How does a small helical protein hold on to a surface that mixes acids, bases, nonpolar patches and exposed backbone? That was the problem posed by this site on Mini-ribonuclease 3 from an Oscillospiraceae bacterium. Its helices presented the acids D17, E21 and E98 along with P10 and Y14, while its loops presented P83 and the bases R48 and K84.

The target sequence was: MTRPVAWTIPALAYLGDAVMEVFVREHLVAKGLAHSAVLNREALKYVRASAQAVAADRLLPLLSEEETAWFHRGRNSKHLNFPKNADPADYRKATGLEVLFGYLHESGQNDRARELFAAGYELQKESMKKEEQKHEKSEN

The 65-residue minibinder began as: QSEEERIEDINRSFEFHRLVKREIIESGLSLEELKKLAYKNFKGKPIAYYIALRIVKYNYSRYSQ

Predicted structure:
């Protein structure tokens, strides 16, 4: 009857933050990074507000109408406490992204969430770049 | 306390958790600055303030450089 707390914008952003951390860590582990300190440092490159803002911009043309609505509910939240040094526009986009991923998680759309995560961070391009470097090195 | 007030308090805690992580990552706030932020956000609510201090300590150990 009553909607659970988990579907409020702050709750979805909180959950989405964790969901994205899992995907970042899965990606780093799949790359063969094993040390926890290395994993933590490398994860920061994906979770910075500026990196999340870039990912959000890439995702927007790929989102369904419902996904776009959840992103904007987070991005346009009126109660954001802006961090001291973060660009407000970047922080708003990062929040929208977290709400989107929280929504996808809470609605059971984990395959869609992984697809969007990979697209937003261009993980296919990252993998192809490494293969090209490996190929070029072996030829020399 | 009404259900709406309880939900608002919980949501403030969620927002605080995210803010602390961002202040560490983006702004490099010290542990003492983060504890002051917890007090500012939760003064007058001792249980919530205690939880906020635990959120601060957890995120600082995880994300501080």
């Amino acid at each position: 009857m009553t909607r659970p707390v988990a579907w409020t914008i702050p709750a979805l952003a909180y959950l989405g933050d964790a969901v994205m951390e899992v995907f970042v860590r899965e990606h780093l582990v799949a790359k063969g990074l094993a040390h926890s300190a290395v994993l933590n440092r490398e994860a920061l490159k994906y979770v910075r507000a500026s990196a999340q803002a870039v990912a959000a911009d890439r995702l927007l043309p790929l989102l369904s109408e419902e996904e776009t609505a959840w992103f904007h509910r987070g991005r346009n939240s009126k109660h954001l406490n802006f961090p001291k040094n973060a660009d407000p526009a970047d922080y708003r986009k990062a929040t929208g992204l977290e709400v989107l991923f929280g929504y996808l998680h809470e609605s059971g759309q984990n395959d869609r969430a992984r697809e969007l995560f990979a697209a937003g961070y261009e993980l296919q391009k990252e993998s192809m770049k490494k293969e090209e470097q490996k190929h070029e090195k072996s030829e020399n | 306390q009404s259900e709406e007030e309880r939900i608002e308090d919980i949501n403030r805690s969620f927002e605080f958790h995210r803010l602390v992580k961002r202040e560490i990552i983006e702004s490099g706030l010290s542990l003492e600055e983060l504890k002051k932020l917890a007090y500012k956000n939760f003064k007058g609510k001792p249980i919530a303030y205690y939880i906020a201090l635990r959120i601060v300590k957890y995120n600082y150990s995880r994300y501080s450089q």

Every structure and binding effect here came from calculation, and none from experiment. The binder met the target mainly through its first helix. In each round, a script mutated the incumbent, the leading design at that moment, and the variant was compared against it.

The first round, N11→D in the binder's first helix, was predicted to be tolerated. Like the amide, the similarly shaped acid hydrogen-bonded to the target's T8 and rested against T8 and P10. The added charge brought no evident benefit, and N11 stayed.

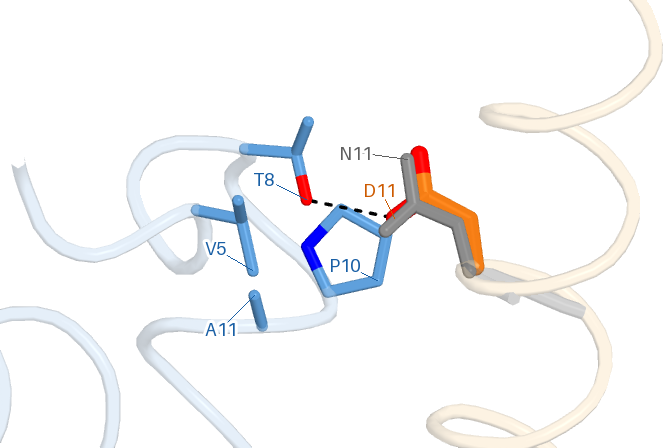
N11→D near target V5, T8, P10 and A11, with the old side chain gray, the new one orange and target residues blue. Dashes in these pictures mark polar contacts in a single prediction; a bond that most other predictions lack is treated as absent in the text.

With E23→Q, farther along that helix, the modelled interaction got weaker. The glutamate had lain against the target's P83 and K84 and hydrogen-bonded to the K84 backbone. Glutamine kept only the P83 contact. Since the two are nearly the same size, the carboxylate itself seemed to matter, and E23 was retained.

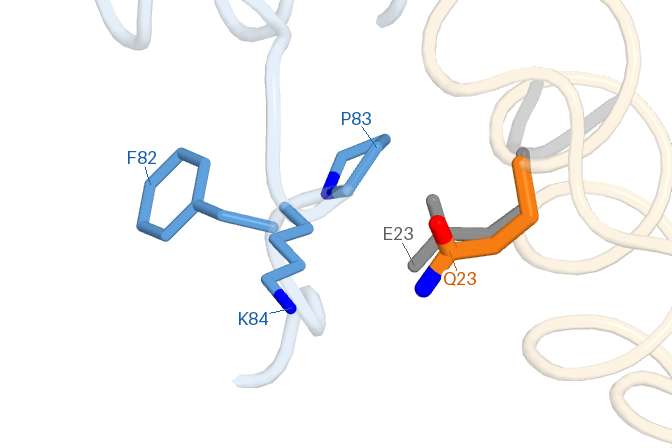
E23→Q beside target F82, P83 and K84.

N41→Q, in the second helix, left predicted binding essentially unchanged. Either amide only grazed the target's N81, so the extra methylene found nothing new to do. The starting design remained the incumbent.

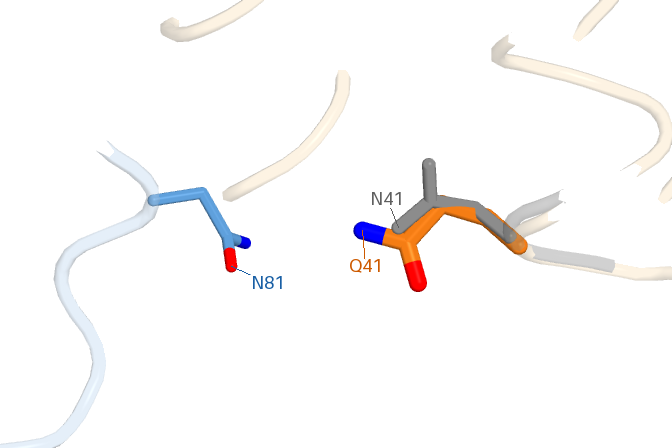
N41→Q beside target N81.

Next came R22→Y with E26→R, both in the first helix, for a predicted loss. R22 had formed a salt bridge with the target's E98, hydrogen-bonded to Q52 and the V47 backbone, and leaned on A49, P83 and Y91. E26 had hydrogen-bonded to the A49 backbone. The variant could not be placed reliably on the target and was dropped, with neither mutation individually to blame.

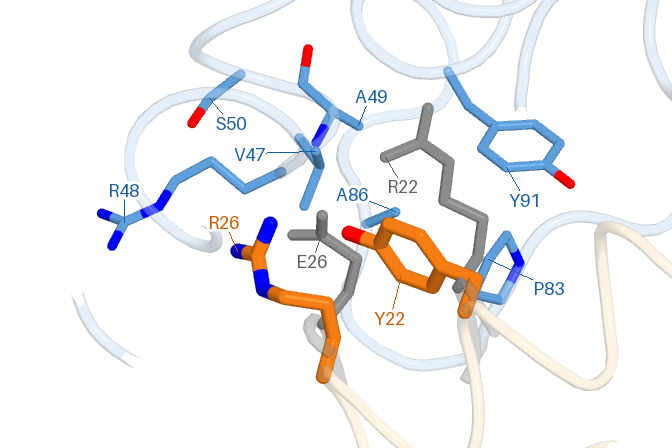
R22→Y and E26→R among target V47, R48, A49, S50, P83, A86 and Y91.

Pairing F14→M in the first helix with Y63→K in the third was predicted to be severely damaging. The binder's F14 had nestled among the target's V5, P10, A11 and Y14, while Y63 had hydrogen-bonded to E21. Exchanging both rings for flexible chains left no trustworthy binding geometry, so their separate costs were unknown. Both aromatics stayed.

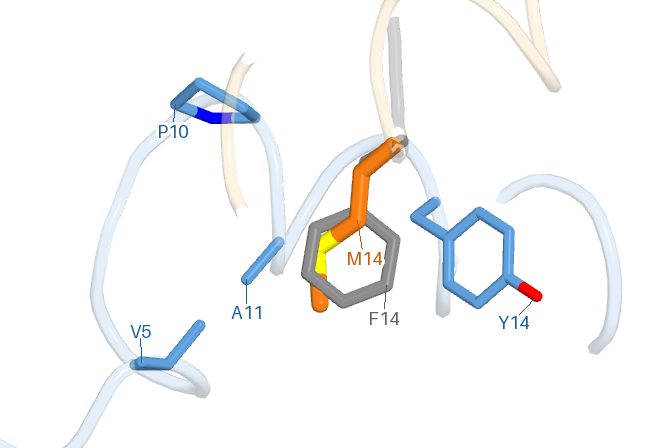
F14→M among target V5, P10, A11 and Y14.

R22→K on its own was predicted to be advantageous. Lysine preserved the arginine's contacts, including the hydrogen bonds to the target's Q52 and V47 backbone and the salt bridge to E98. The binder's R18 also settled against target T95. Perhaps the smaller head group fitted this enclosed spot more easily. This variant became the incumbent.

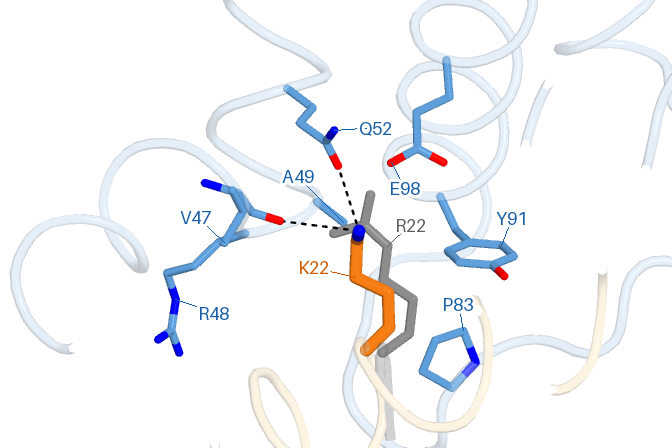
R22→K among target V47, R48, A49, Q52, P83, Y91 and E98.

The same exchange one turn earlier, R18→K, gave a predicted loss. Arginine had lain along the target's A13, Y14 and T95, hydrogen-bonding to T95 and pairing with E98. Lysine kept those polar links and added a hydrogen bond to Y91, but its close packing shrank to A13, and binder F14 left target V5. Charge alone apparently could not replace the broad guanidinium group, so R18 stayed.

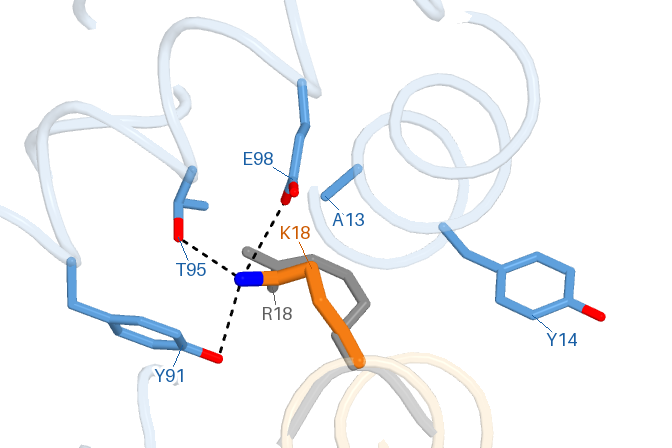
R18→K among target A13, Y14, Y91, T95 and E98.

R18→M also weakened the modelled interaction. Methionine touched only the target's A13, giving up Y14, T95 and the E98 salt bridge. Polar contacts gained by binder S27 and R62 did not compensate. Together with the lysine result, this suggested that arginine's combination of shape and charge suited the position, and it was kept.

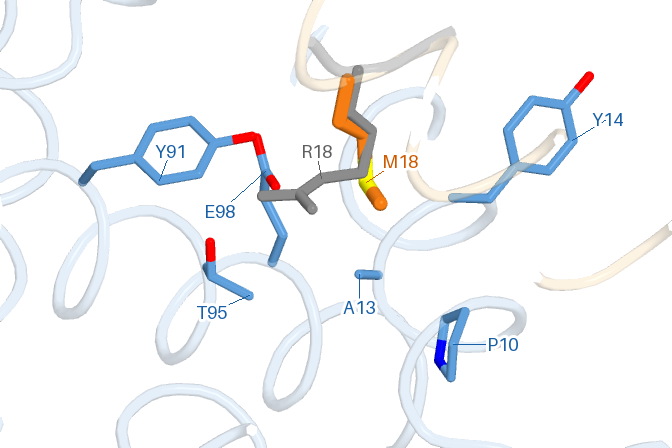
R18→M among target P10, A13, Y14, Y91, T95 and E98.

Shortening a first-helix acid, E15→D, produced a predicted gain. Both side chains rested on the target's P10, and the only other change was that binder F14 lost touch with target V5. The contacts did not explain the improvement, but D15 joined K22 in the incumbent.

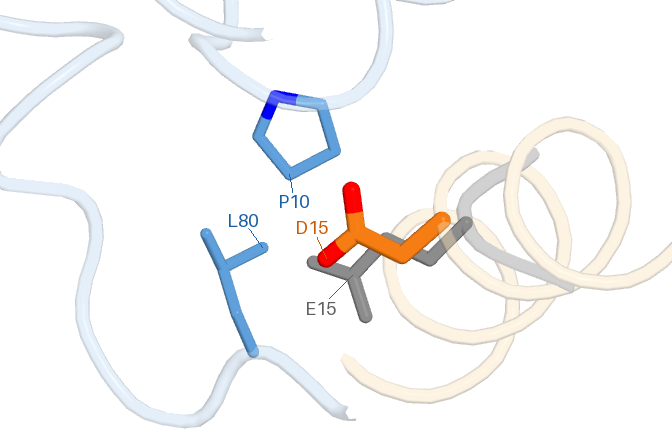
E15→D near target P10 and L80.

With I10→M and H17→A together, again in the first helix, the modelled interaction got stronger. I10 had by then no persistent partner, and methionine merely brushed the target's V5. Alanine still met the target's Y14, as histidine had, so that contact did not require a ring. The benefit could not be assigned to either mutation, and both were carried forward.

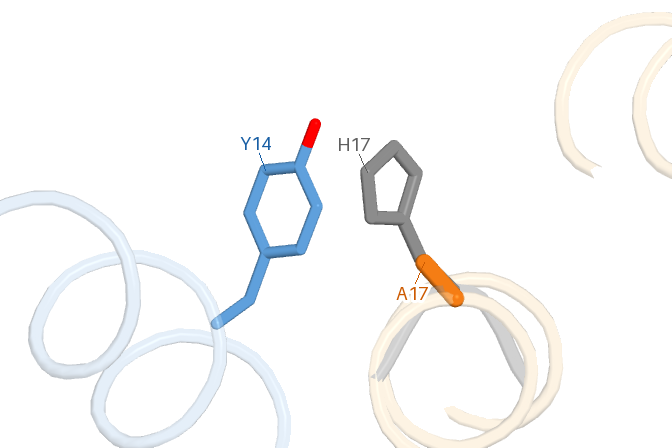
H17→A beside target Y14.

K22→Q was predicted to be advantageous. Glutamine surrendered the salt bridge to the target's E98 and the hydrogen bond to Q52. It kept the bond to the V47 backbone, added one to the A49 backbone, and lay against R48 as well as A49, P83 and Y91. Nearby, the backbone of binder L19 bonded to Y91, while binder E23 and I25 gained contact with K84 and R48, respectively. An amide can both donate and accept hydrogen bonds, which plausibly suited this exposed backbone better than a cation did. Q22 entered the incumbent.

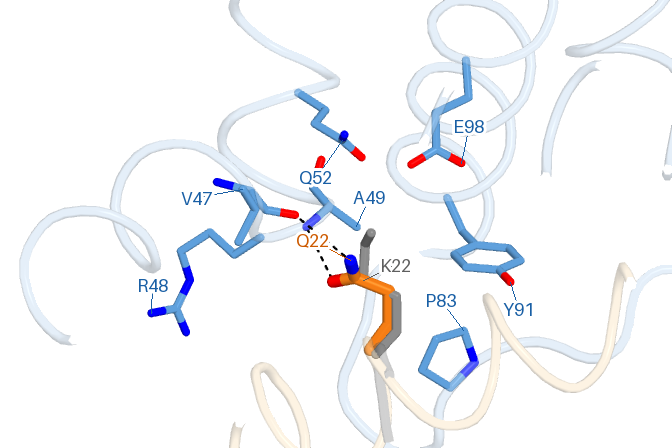
K22→Q among target V47, R48, A49, Q52, P83, Y91 and E98.

One turn along, E26→L was predicted to be tolerated. In this incumbent, E26 lay against the target's R48, formed a salt bridge with it, and hydrogen-bonded to S50 and the backbone of A49 and S50. Leucine exchanged that polar network for nonpolar contact with R48 and A86. The trade appeared roughly even, and E26 stayed.

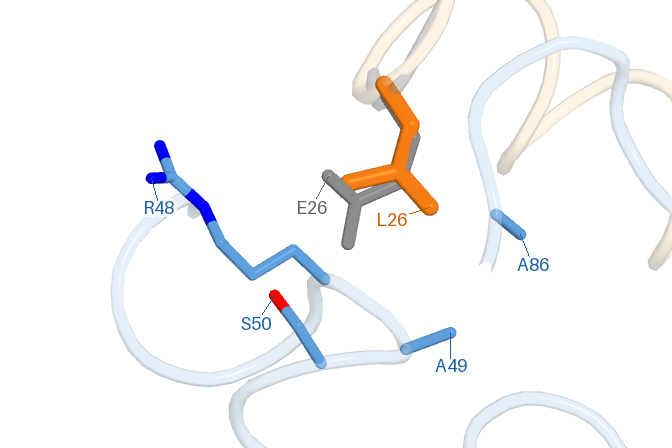
E26→L among target R48, A49, S50 and A86.

E26→D came out as a predicted loss and was set aside. Aspartate kept the salt bridge to the target's R48, and its backbone bonded to N85, but it lost the packing against R48 and the bonds to A49 and S50. Given the leucine result, enough side chain to lie along R48 seemed more valuable than charge alone.

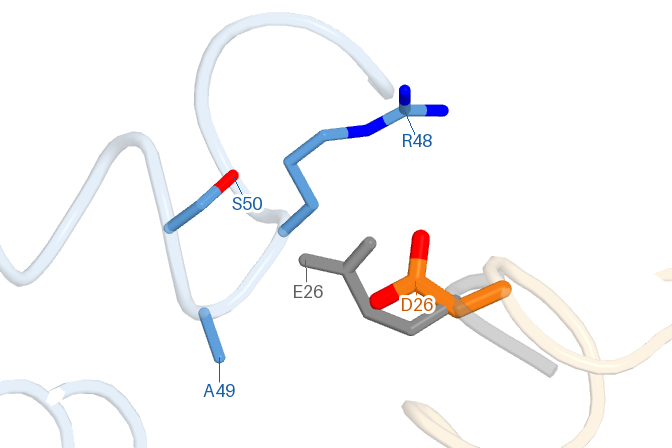
E26→D beside target R48, A49 and S50.

K21→Y in the first helix, combined with N41→R in the second, brought a large predicted loss. K21 had bridged the target's D17 and E21 and touched V47, while N41 by now hydrogen-bonded to N81. No dependable bound arrangement emerged. Removing a cation from between acids was a plausible cause, but the arginine might also have contributed. Neither mutation was kept.

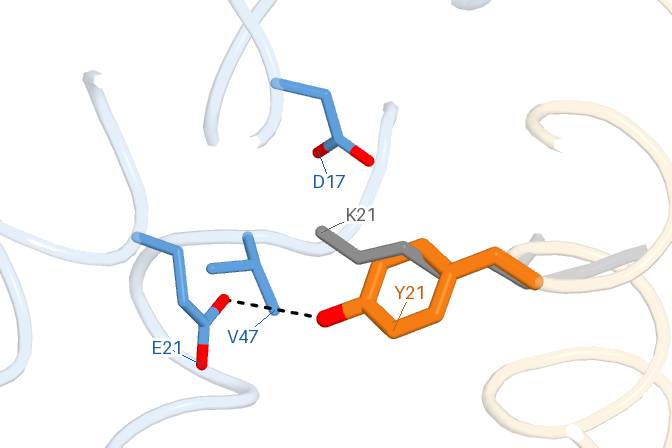
K21→Y among target D17, E21 and V47.

Reversing a charge with E23→R made the modelled interaction far weaker. Arginine still touched the target's P83 and found the F82 backbone, but it lost glutamate's hold on K84. Binder L19 and Q22 came away from P83, and L19 lost its backbone bond to Y91. A bulky cation near K84 may have unsettled the whole loop contact, and E23 stayed.

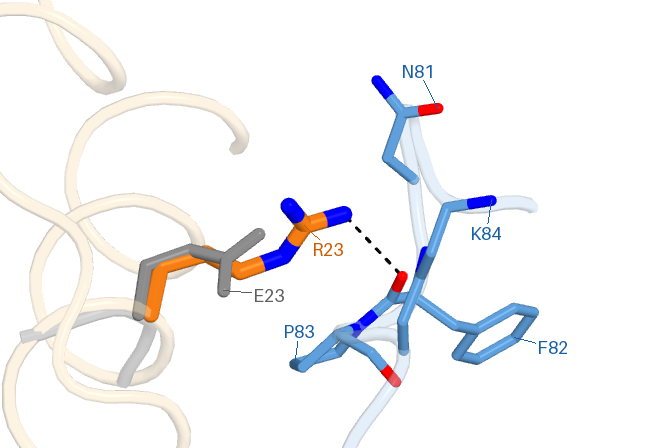
E23→R beside target N81, F82, P83 and K84.

Trimming that side chain, E23→A, was predicted to be damaging, though less severely. Alanine scarcely reached the target's P83 and made no bond to K84. Binder L19 slipped off N81 and P83, and Q22 off P83, while binder R12, D15 and F16 met target L80. Those new contacts evidently did not repay the losses, and the incumbent stood.

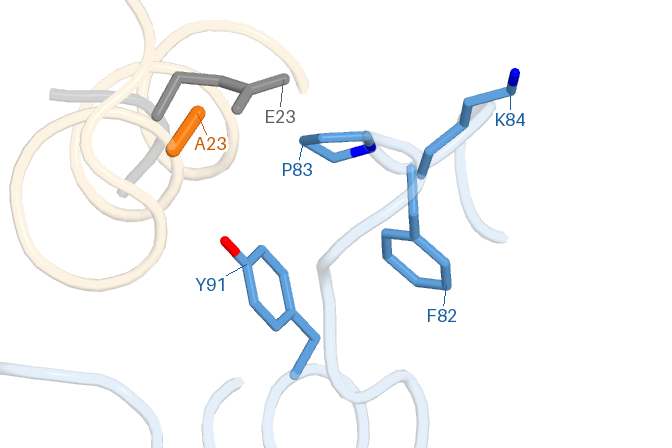
E23→A near target F82, P83, K84 and Y91.

E23→K gave a predicted loss as well. Lysine touched the target's P83, but neither it nor binder S27 bonded to the K84 backbone. Binder L19 left N81 and Q22 left P83, despite fresh contacts elsewhere with target L80 and D17. Every replacement at position 23 had lost K84, suggesting that the retained glutamate secured this loop.

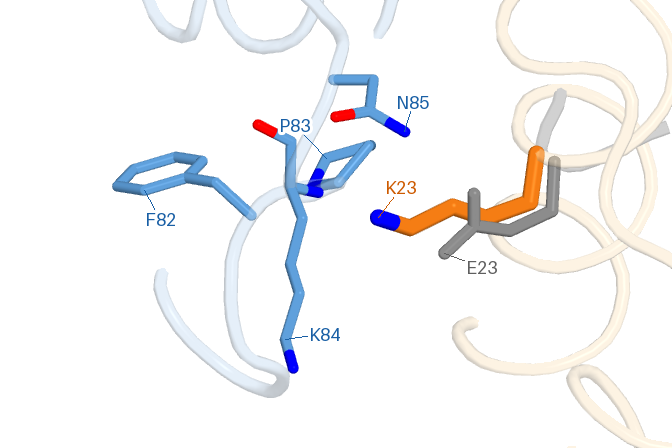
E23→K beside target F82, P83, K84 and N85.

With Y63→T in the third helix, the modelled interaction got weaker. Tyrosine had hydrogen-bonded to the target's E21, whereas threonine made no lasting contact, and the neighboring binder R62 lost its salt bridge to E21. Threonine also carries a hydroxyl, but probably held it too close to the backbone to reach the acid. Y63 stayed.

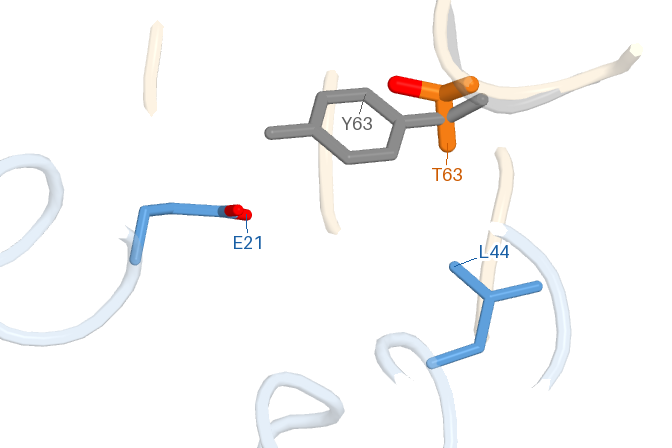
Y63→T near target E21 and L44.

The best design overall was therefore the one carrying I10→M, E15→D, H17→A and R22→Q, the last reached by way of lysine. Its predicted binding was far stronger than that of the starting design, and its interface was modelled with confidence.

Its sequence was: QSEEERIEDMNRSFDFARLVKQEIIESGLSLEELKKLAYKNFKGKPIAYYIALRIVKYNYSRYSQ

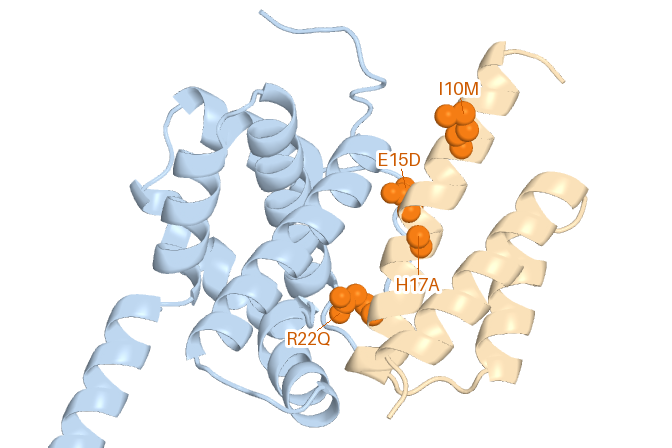
The final complex, with the target pale blue, the binder pale orange and side chains that differ from the start as orange spheres.

What, then, did this target want? The predictions favored a first helix carrying arginine at 18, spanning the target's Y14, T95 and E98; a neutral amide at 22, bonding to the backbone of V47 and A49; and glutamate at 23, holding the loop at P83 and K84. Position 26 did best with a side chain that could lie along target R48, either glutamate or leucine. From the third helix, tyrosine at 63 supplied the reach to target E21.

The favored design also placed F14 against the target's P10 and Y14, and K21 between D17 and E21, although both were changed only in paired mutations. Aspartate was preferred to glutamate at binder position 15, and M10 and A17 were supported only together. Positions 11 and 41 accepted conservative changes.

The predictions argued against lysine or methionine at 18, aspartate at 26, threonine at 63, and every tested departure from glutamate at 23, above all arginine. Throughout, they favored side chains whose length and shape suited their surroundings, and a salt bridge alone was no guarantee of that fit.